Substitutions in a nanobody directed at the monooxygenase YdhR

The target was YdhR, a bacterial monooxygenase. The site was formed mainly by two helical stretches, together with neighbouring loop residues and a strand residue.

Target sequence: MFNTMETPMPATLLHIDFAFPGPWGSALAEACRDLAADIATEPGLRWKMWGEDPESGHASGEYLFDCREHAQRYLDKHLPRLAAFGATEVHARLFDINAPLSAATRAPVTA

Starting nanobody (VHH) sequence: QLQLQESGPGLVKPSETLSLTCTVSGGSITGNWAFWGWIRQPPGKGLEWIGDIPYVGRTHYNPSLENRVTISVDTSKNQFSLKLSSVTAADTAVYYCARRGFQSLDPDAFDVRGQGTLVTVSS

Structure prediction before any mutation:
């Protein structure tokens, strides 16, 4: 019943969304195959959910990282390439995962 | 399999415009998360990045050339092009078209390149 002597580092959620004219769905999956493979090897990344809203022309990524440092390093790499590619209305933010609440709603935060 | 092929005149007179086209086959420029670019190698020298263009964004140019360079894309023909104005003998080089994946931050890190075409600037 004792607390651990070490302070656990919470997992970090990175949210990014941006405007992009398409394509969407399976065409987007094909267009991003190499990018997805590269992201899958990103240091500290546990998983990424890829979101899209074709009606508004926005895409999103929800990334679970093992810590803020890894999430921030990825963001520092990713924001410039999004801008160079031509994405606009880019928003990004880091959040500490609330593990008890996430677990209560069956989020895959232990992956 | 994605392939790139340069085409255009091999001889250009000084002060005129060098014009090259790259035809992309085995894949589509539209919706490809990549930068489509031009590099050149003058005789006896290293590779020089000229510039690139993404499918949806703005062009990016080598600052030393930006006043003379235009890169454009024609998605209907699955081609992109280079125009370099006011050429001199210093612009004689082998010109390559190339693809750099979105994930690469290094403008020289191309993953697919054409065979190259020699363009000579001469009277």
């Amino acid at each position: 019943m004792f607390n651990t002597m070490e302070t656990p580092m919470p997992a970090t959620l990175l949210h990014i969304d941006f405007a992009f004219p398409g394509p969407w769905g399976s065409a987007l999956a094909e267009a991003c195959r190499d990018l997805a493979a590269d992201i899958a090897t990103e240091p500290g990344l546990r998983w990424k959910m890829w979101g899209e809203d074709p009606e508004s022309g926005h895409a999103s990524g929800e990334y679970l990282f093992d810590c803020r440092e890894h999430a921030q390093r990825y963001l520092d790499k990713h924001l410039p390439r999004l801008a160079a590619f031509g994405a606009t209305e880019v928003h990004a933010r880091l959040f500490d995962i609330n593990a008890p609440l996430s677990a209560a709603t069956r989020a895959p935060v232990t992956a | 399999q994605l392939q790139l092929q340069e085409s255009g005149p091999g001889l250009v007179k000084p002060s005129e415009t060098l014009s090259l086209t790259c035809t992309v086959s085995g894949g589509s420029i539209t919706g490809n998360w990549a930068f489509w670019g031009w590099i050149r190698q003058p005789p006896g020298k290293g590779l020089e990045w000229i510039g690139d263009i993404p499918y949806v964004g703005r062009t990016h140019y080598n600052p030393s050339l930006e006043n003379r360079v235009t890169i454009s894309v024609d998605t209907s023909k699955n081609q992109f092009s280079l125009k370099l104005s006011s050429v001199t003998a210093a612009d004689t080089a082998v010109y390559y078209c190339a693809r750099r994946g979105f994930q690469s931050l290094d403008p020289d890190a191309f993953d697919v390149r054409g065979q190259g075409t020699l363009v000579t600037v001469s009277s």

Residues were numbered sequentially along each chain, not by an antibody convention. On the target, the helical parts of the site spanned L28 to D38 and K77 to F85, with F18 in the strand and F20 to P23 and G86 in loops. All structures and outcomes were computed predictions, not measurements. Every substitution was made in the nanobody, and each mutant was compared with the template, meaning the best design up to that point.

Mutant 1. Q103Y replaced a CDR3 glutamine that lay against target D38 and hydrogen-bonded through its backbone to target R81. The mutant was expected to bind far less tightly than the template. It could not be placed reliably on the target, so the cause remained uncertain, although the ring may have been too bulky.

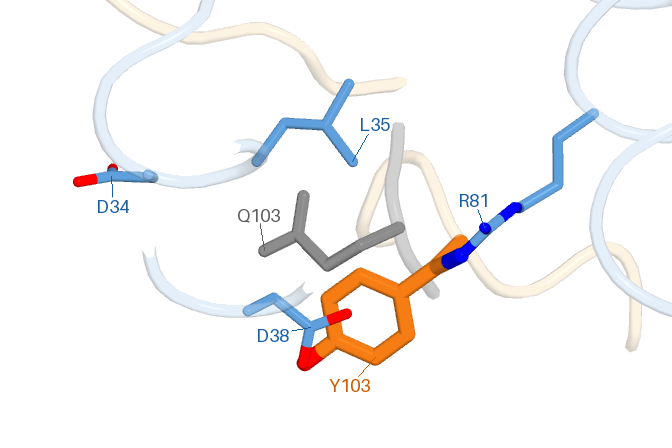
Q103Y is shown with the old side chain in gray, the new one in orange, and target D34, L35, D38 and R81 in blue. Dashes in these pictures mark polar contacts in a single prediction; the text goes by what most predictions agree on, which may be fewer bonds.

Mutant 2. P54Y changed a CDR2 proline that rested on target F85. Predicted binding moved sharply downward. No dependable binding mode emerged, possibly because the space beside F85 could not hold a tyrosine.

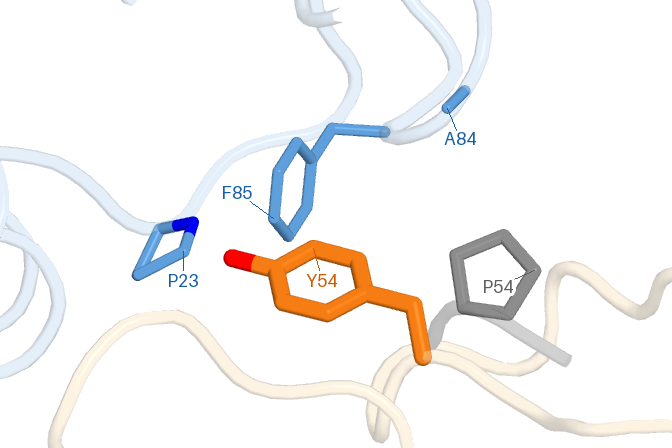
P54Y is shown with target P23, A84 and F85.

Mutant 3. G57F and F102H were made together. G57 in CDR2 shared a main-chain hydrogen bond with target F85, while F102 in CDR3 sat among target L35, H78, R81, L82 and F85. For modelled binding, the pair was very harmful, and the geometry of the complex became uncertain. A polar histidine may have suited these largely nonpolar surroundings poorly, but the loss of glycine could also have been responsible.

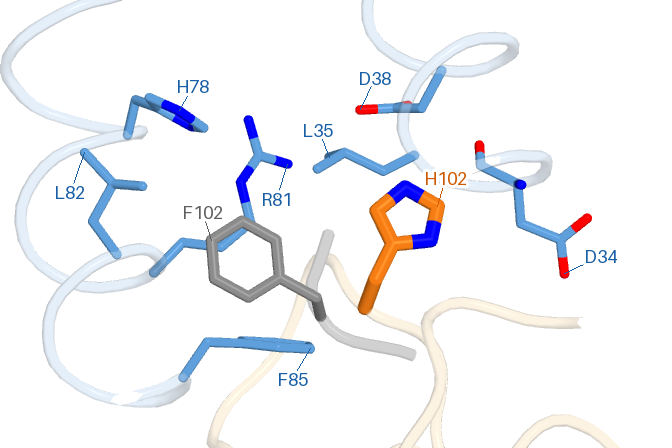
F102H is shown with target residues including L35, H78, R81, L82 and F85.

Mutant 4. P54T and H60I altered CDR2, where P54 touched target F85 and H60 lay against target A84, hydrogen-bonding to its backbone. Next to the template, the mutant was predicted to bind worse. Its contacts could not be assigned with confidence. An isoleucine side chain cannot form the histidine's hydrogen bond, a plausible cost that was not separated from any effect of the threonine.

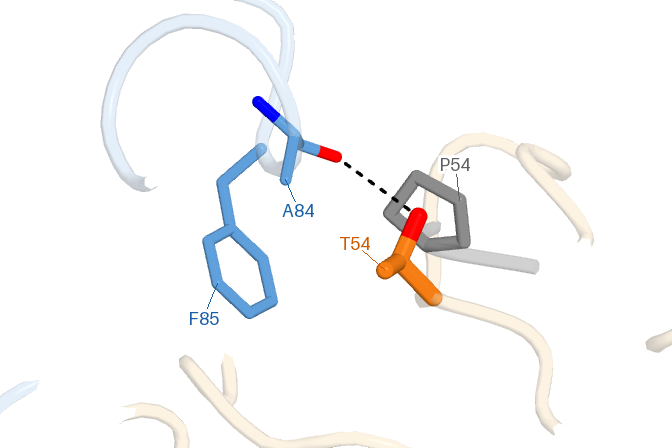
P54T is shown with target A84 and F85.

Mutant 5. G31F and V56P changed a CDR1 glycine that grazed target A31 and a CDR2 valine that contacted target F20, P21 and F85. The mutant was expected to bind much more weakly than the template, and its placement was unresolved. Either substitution might have distorted its loop, since both removing glycine and introducing proline restrict the backbone.

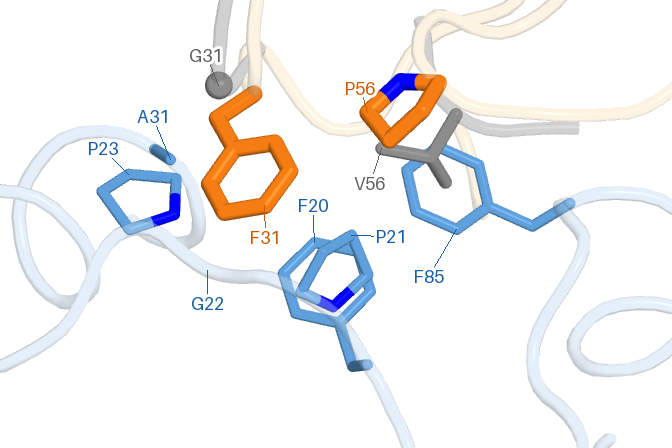
G31F and V56P are overlaid on the template's pose, with target F20, P21, G22, P23, A31 and F85.

Mutant 6. G101L replaced a CDR3 glycine that had no persistent contact with the target. Predicted binding moved sharply upward, and the mutant became the template. The leucine made no lasting contact in this model either, while the salt bridge from binder R99 to target D34 and the backbone hydrogen bond from binder Q103 to target R81 both disappeared. The contacts therefore did not explain the gain, although leucine may have stiffened CDR3 in a useful shape.

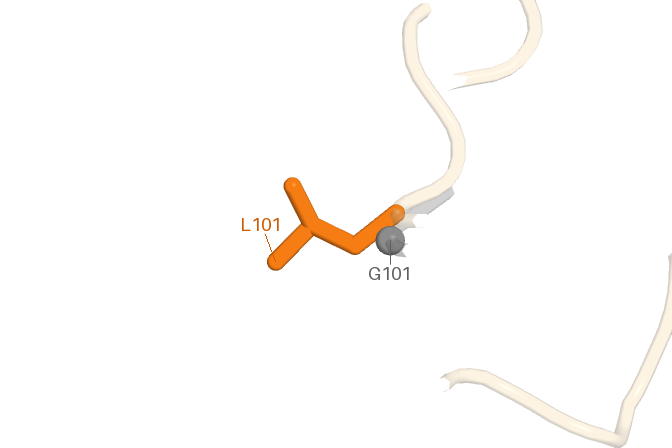
G101L is shown, with no target residue near enough to draw.

Mutant 7. R58I changed a CDR2 arginine that only brushed target A84. For modelled binding, the substitution was beneficial, and it was carried forward with G101L. The isoleucine settled against target G86. A compact nonpolar side chain probably fitted the exposed backbone of this glycine better than a long, charged one.

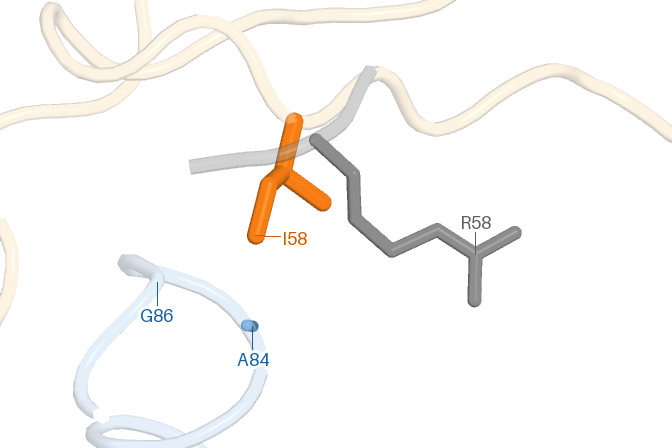
R58I is shown with target A84 and G86.

Mutant 8. W33I replaced a CDR1 tryptophan that nestled among target F18, F20, L28, A31, C32, L35 and F85. Next to the template, the mutant was predicted to bind far worse. No trustworthy arrangement of the complex was obtained. Isoleucine, though hydrophobic, was probably too small to cover the broad patch that the indole ring had spanned.

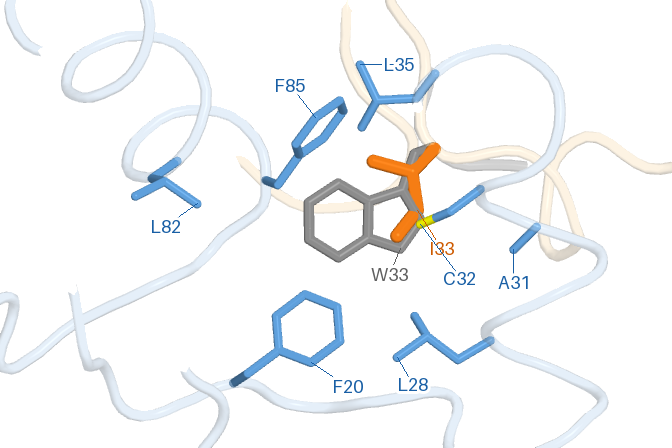
W33I is shown with target F20, L28, A31, C32, L35, L82 and F85.

Mutant 9. A34F enlarged a CDR1 alanine in marginal contact with target F85. The mutant was expected to bind far less tightly than the template. Its position on the target was uncertain, but the added ring may have displaced binder W33 and F35, which flanked it and both contacted the target.

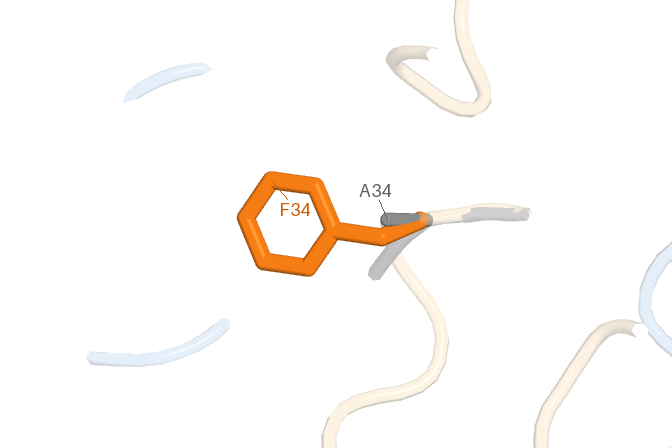
A34F is overlaid on the template's pose, with no target residue near enough to draw.

Mutant 10. P54A shortened the CDR2 proline lying on target F85. Predicted binding showed no clear shift in either direction, and the template was retained. Alanine kept the contact with F85, which binder I58 now also reached. Together with P54Y, this suggested that small size mattered more here than the proline ring itself.

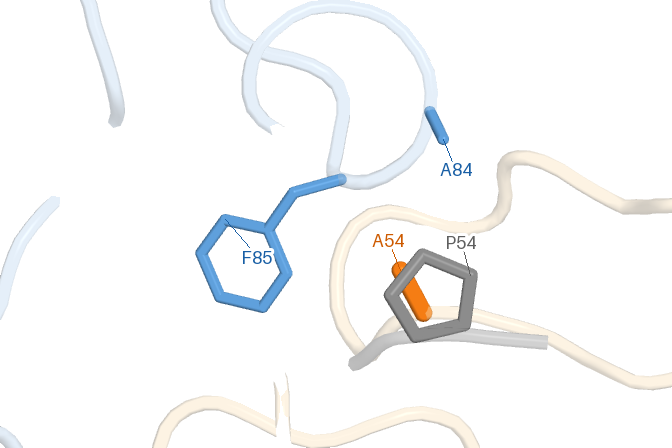
P54A is shown with target A84 and F85.

Mutant 11. D108L and F110V changed two CDR3 residues, neither of which engaged the target consistently. For modelled binding, the pair was beneficial, and both joined G101L and R58I in the template. The new residues also lacked stable contacts, leaving the gain unexplained. An indirect effect on loop shape was possible, but neither substitution could be credited alone.

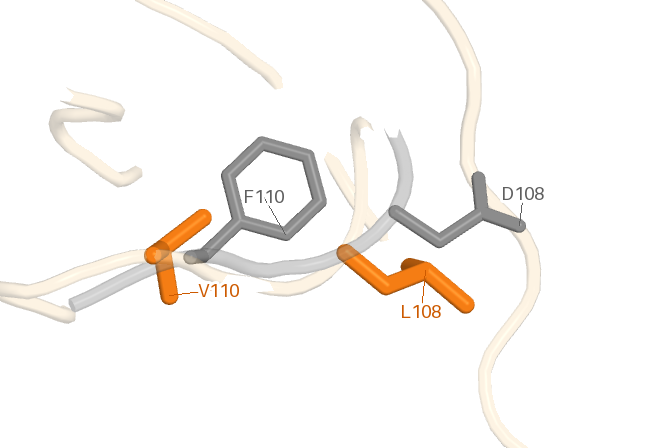
D108L and F110V are shown, with no target residue near enough to draw.

Mutant 12. Q103Y was made in the updated template, where the glutamine lay against target L35 and D38. Next to this template, the mutant was predicted to bind worse. The tyrosine kept those contacts and reached target D34, and its backbone hydrogen-bonded to target R81. Additional contacts thus brought no advantage, perhaps because a bulky ring was awkward beside the two aspartates, a reading also consistent with mutant 1.

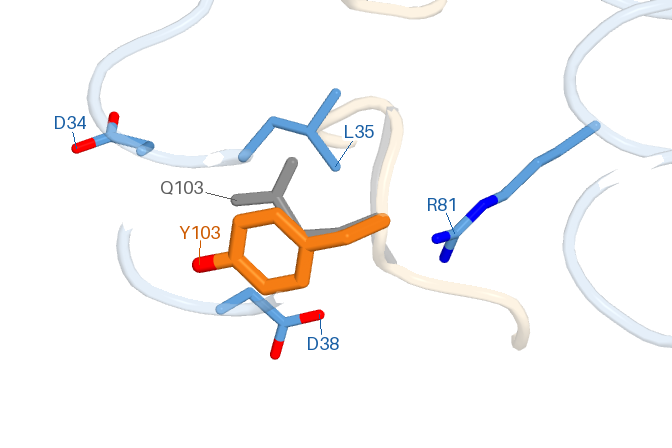
Q103Y is shown with target D34, L35, D38 and R81.

Mutant 13. W33S and L105V were combined. W33 covered target F18, F20, L28, C32, L35 and F85 and shared a main-chain hydrogen bond with target A31, while L105 in CDR3 leaned on target K77. The mutant was expected to bind much more weakly than the template, and no reliable complex was found. Loss of the indole was a likely cause, although the shorter side chain at 105 may have contributed.

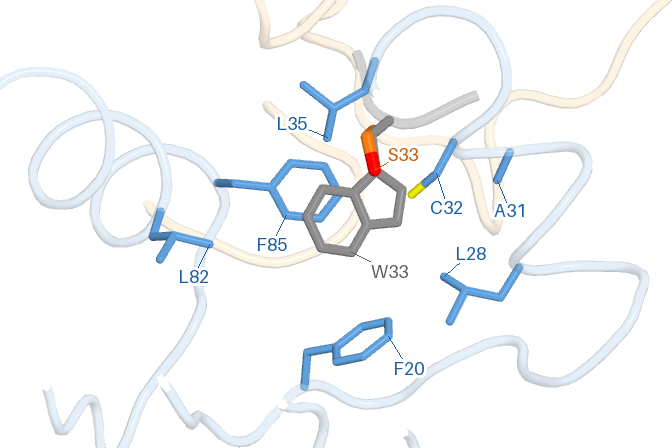
W33S is overlaid on the template's pose, with target residues including F20, L28, C32, L35 and F85.

Mutant 14. W33P replaced the same tryptophan, with its hydrophobic contacts and its backbone bond to target A31. Predicted binding fell steeply. The new contacts could not be established. Proline offers little surface, lacks an amide hydrogen and constrains the backbone, any of which might have mattered.

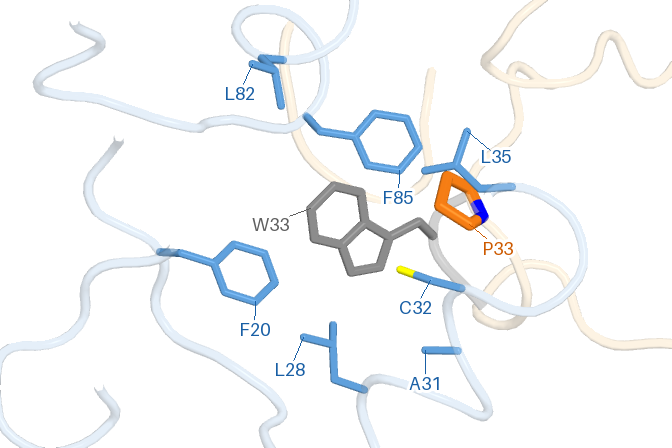
W33P is shown with target residues including F20, A31, C32, L35 and F85.

Mutant 15. G31N changed the CDR1 glycine that lightly touched target E30 and A31. For modelled binding, the substitution was harmful. The asparagine only skimmed target P23, A27 and A31. Elsewhere, binder W33 reached target L82, and binder Q103 hydrogen-bonded to the backbone of target D34. These additions did not explain the decline. The loop may have depended on the flexibility of glycine, which would also fit mutant 5.

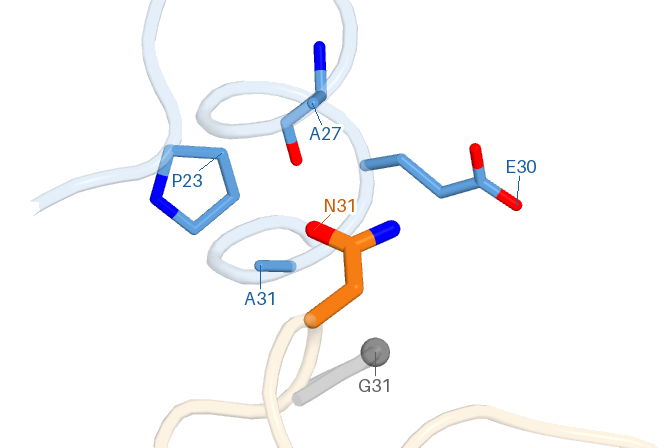
G31N is shown with target P23, A27, E30 and A31.

Mutant 16. I58F and F102M replaced the isoleucine on target G86 and the phenylalanine among target L35, H78, R81, L82 and F85. Next to the template, the mutant was predicted to bind far worse, and its binding mode was ill defined. Flexible methionine may have been a poor replacement for the flat ring at 102, or phenylalanine may have crowded position 58.

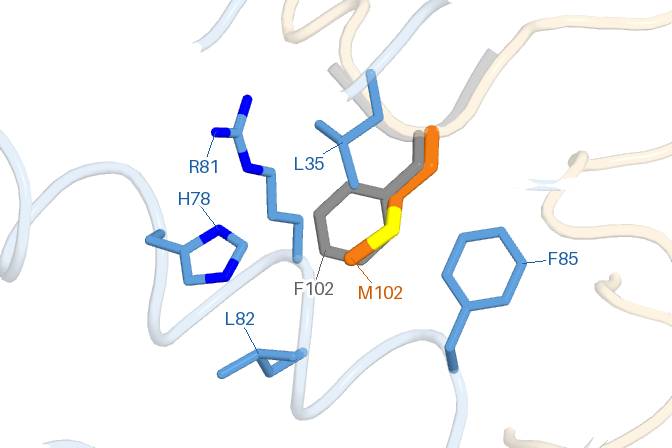
F102M is shown with target L35, H78, R81, L82 and F85.

Mutant 17. W33I was repeated in the current template, where the tryptophan spanned the hydrophobic patch and bonded to the backbone of target A31. The mutant was expected to bind less tightly than the template. Isoleucine touched target F20, A31 and F85 but lost F18, L28, C32, L35 and the hydrogen bond, supporting the inference that it was too small.

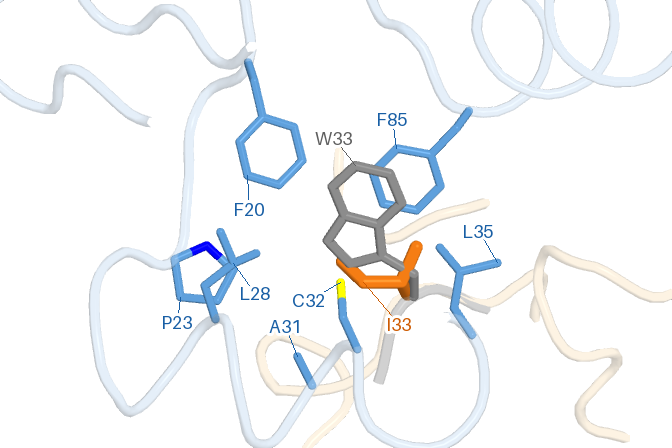
W33I is shown with target F20, P23, L28, A31, C32, L35 and F85.

Mutant 18. W33V placed a valine where the tryptophan had covered that same patch. Predicted binding moved sharply downward. Valine reached only target A31, C32 and F85, and a new hydrogen bond from binder Q103 to the backbone of target D34 evidently did not compensate. As with the other replacements at 33, lost nonpolar surface was the likely cause.

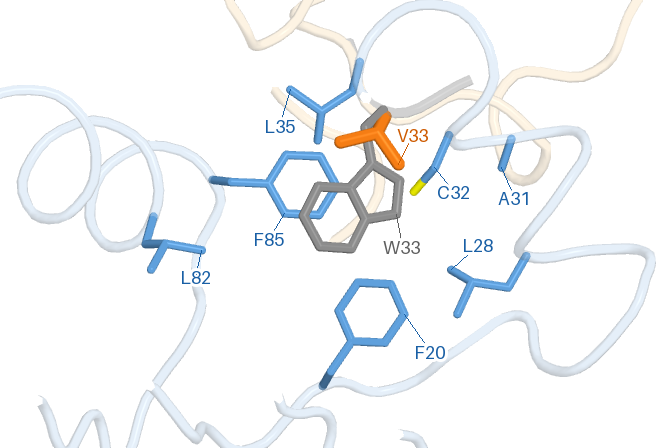
W33V is shown with target residues including F20, A31, C32, L35 and F85.

The best design overall was mutant 11, which carried R58I, G101L, D108L and F110V. It was predicted to bind far better than the starting nanobody, and its interface was modelled with confidence.

Final nanobody sequence: QLQLQESGPGLVKPSETLSLTCTVSGGSITGNWAFWGWIRQPPGKGLEWIGDIPYVGITHYNPSLENRVTISVDTSKNQFSLKLSSVTAADTAVYYCARRLFQSLDPLAVDVRGQGTLVTVSS

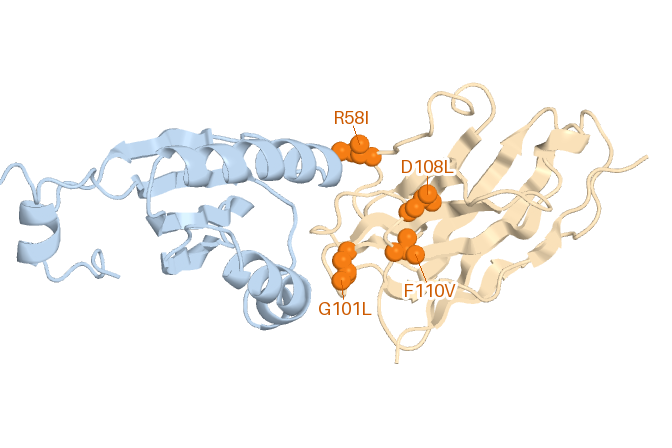
The final complex is shown with the target in pale blue, the nanobody in pale orange, and side chains that differ from the start as orange spheres.

The predictions favored a binder that set large aromatic side chains on the hydrophobic surface around target L35 and F85. Tryptophan at 33 had the clearest support, as every replacement tried lowered predicted binding. Phenylalanine at 102 appeared to be the other anchor, although it was only ever changed alongside another residue. Around this core, the predictions favored proline or alanine at 54, isoleucine over arginine at 58, and glutamine over tyrosine at 103. Binder F35 and H60 also met target A84, binder Y55 and V56 met the target loop at P21, and binder L105 met target K77.

In CDR3, the predictions further favored leucine at 101, which touched target D34 in the final model, and the pairing of L108 with V110, which probably acted indirectly. They argued against shrinking W33, placing bulky rings at binder positions 34, 54 or 103, and replacing binder G31. Extra hydrogen bonds did not in themselves signal better predicted binding, whereas every improved design kept both aromatic anchors.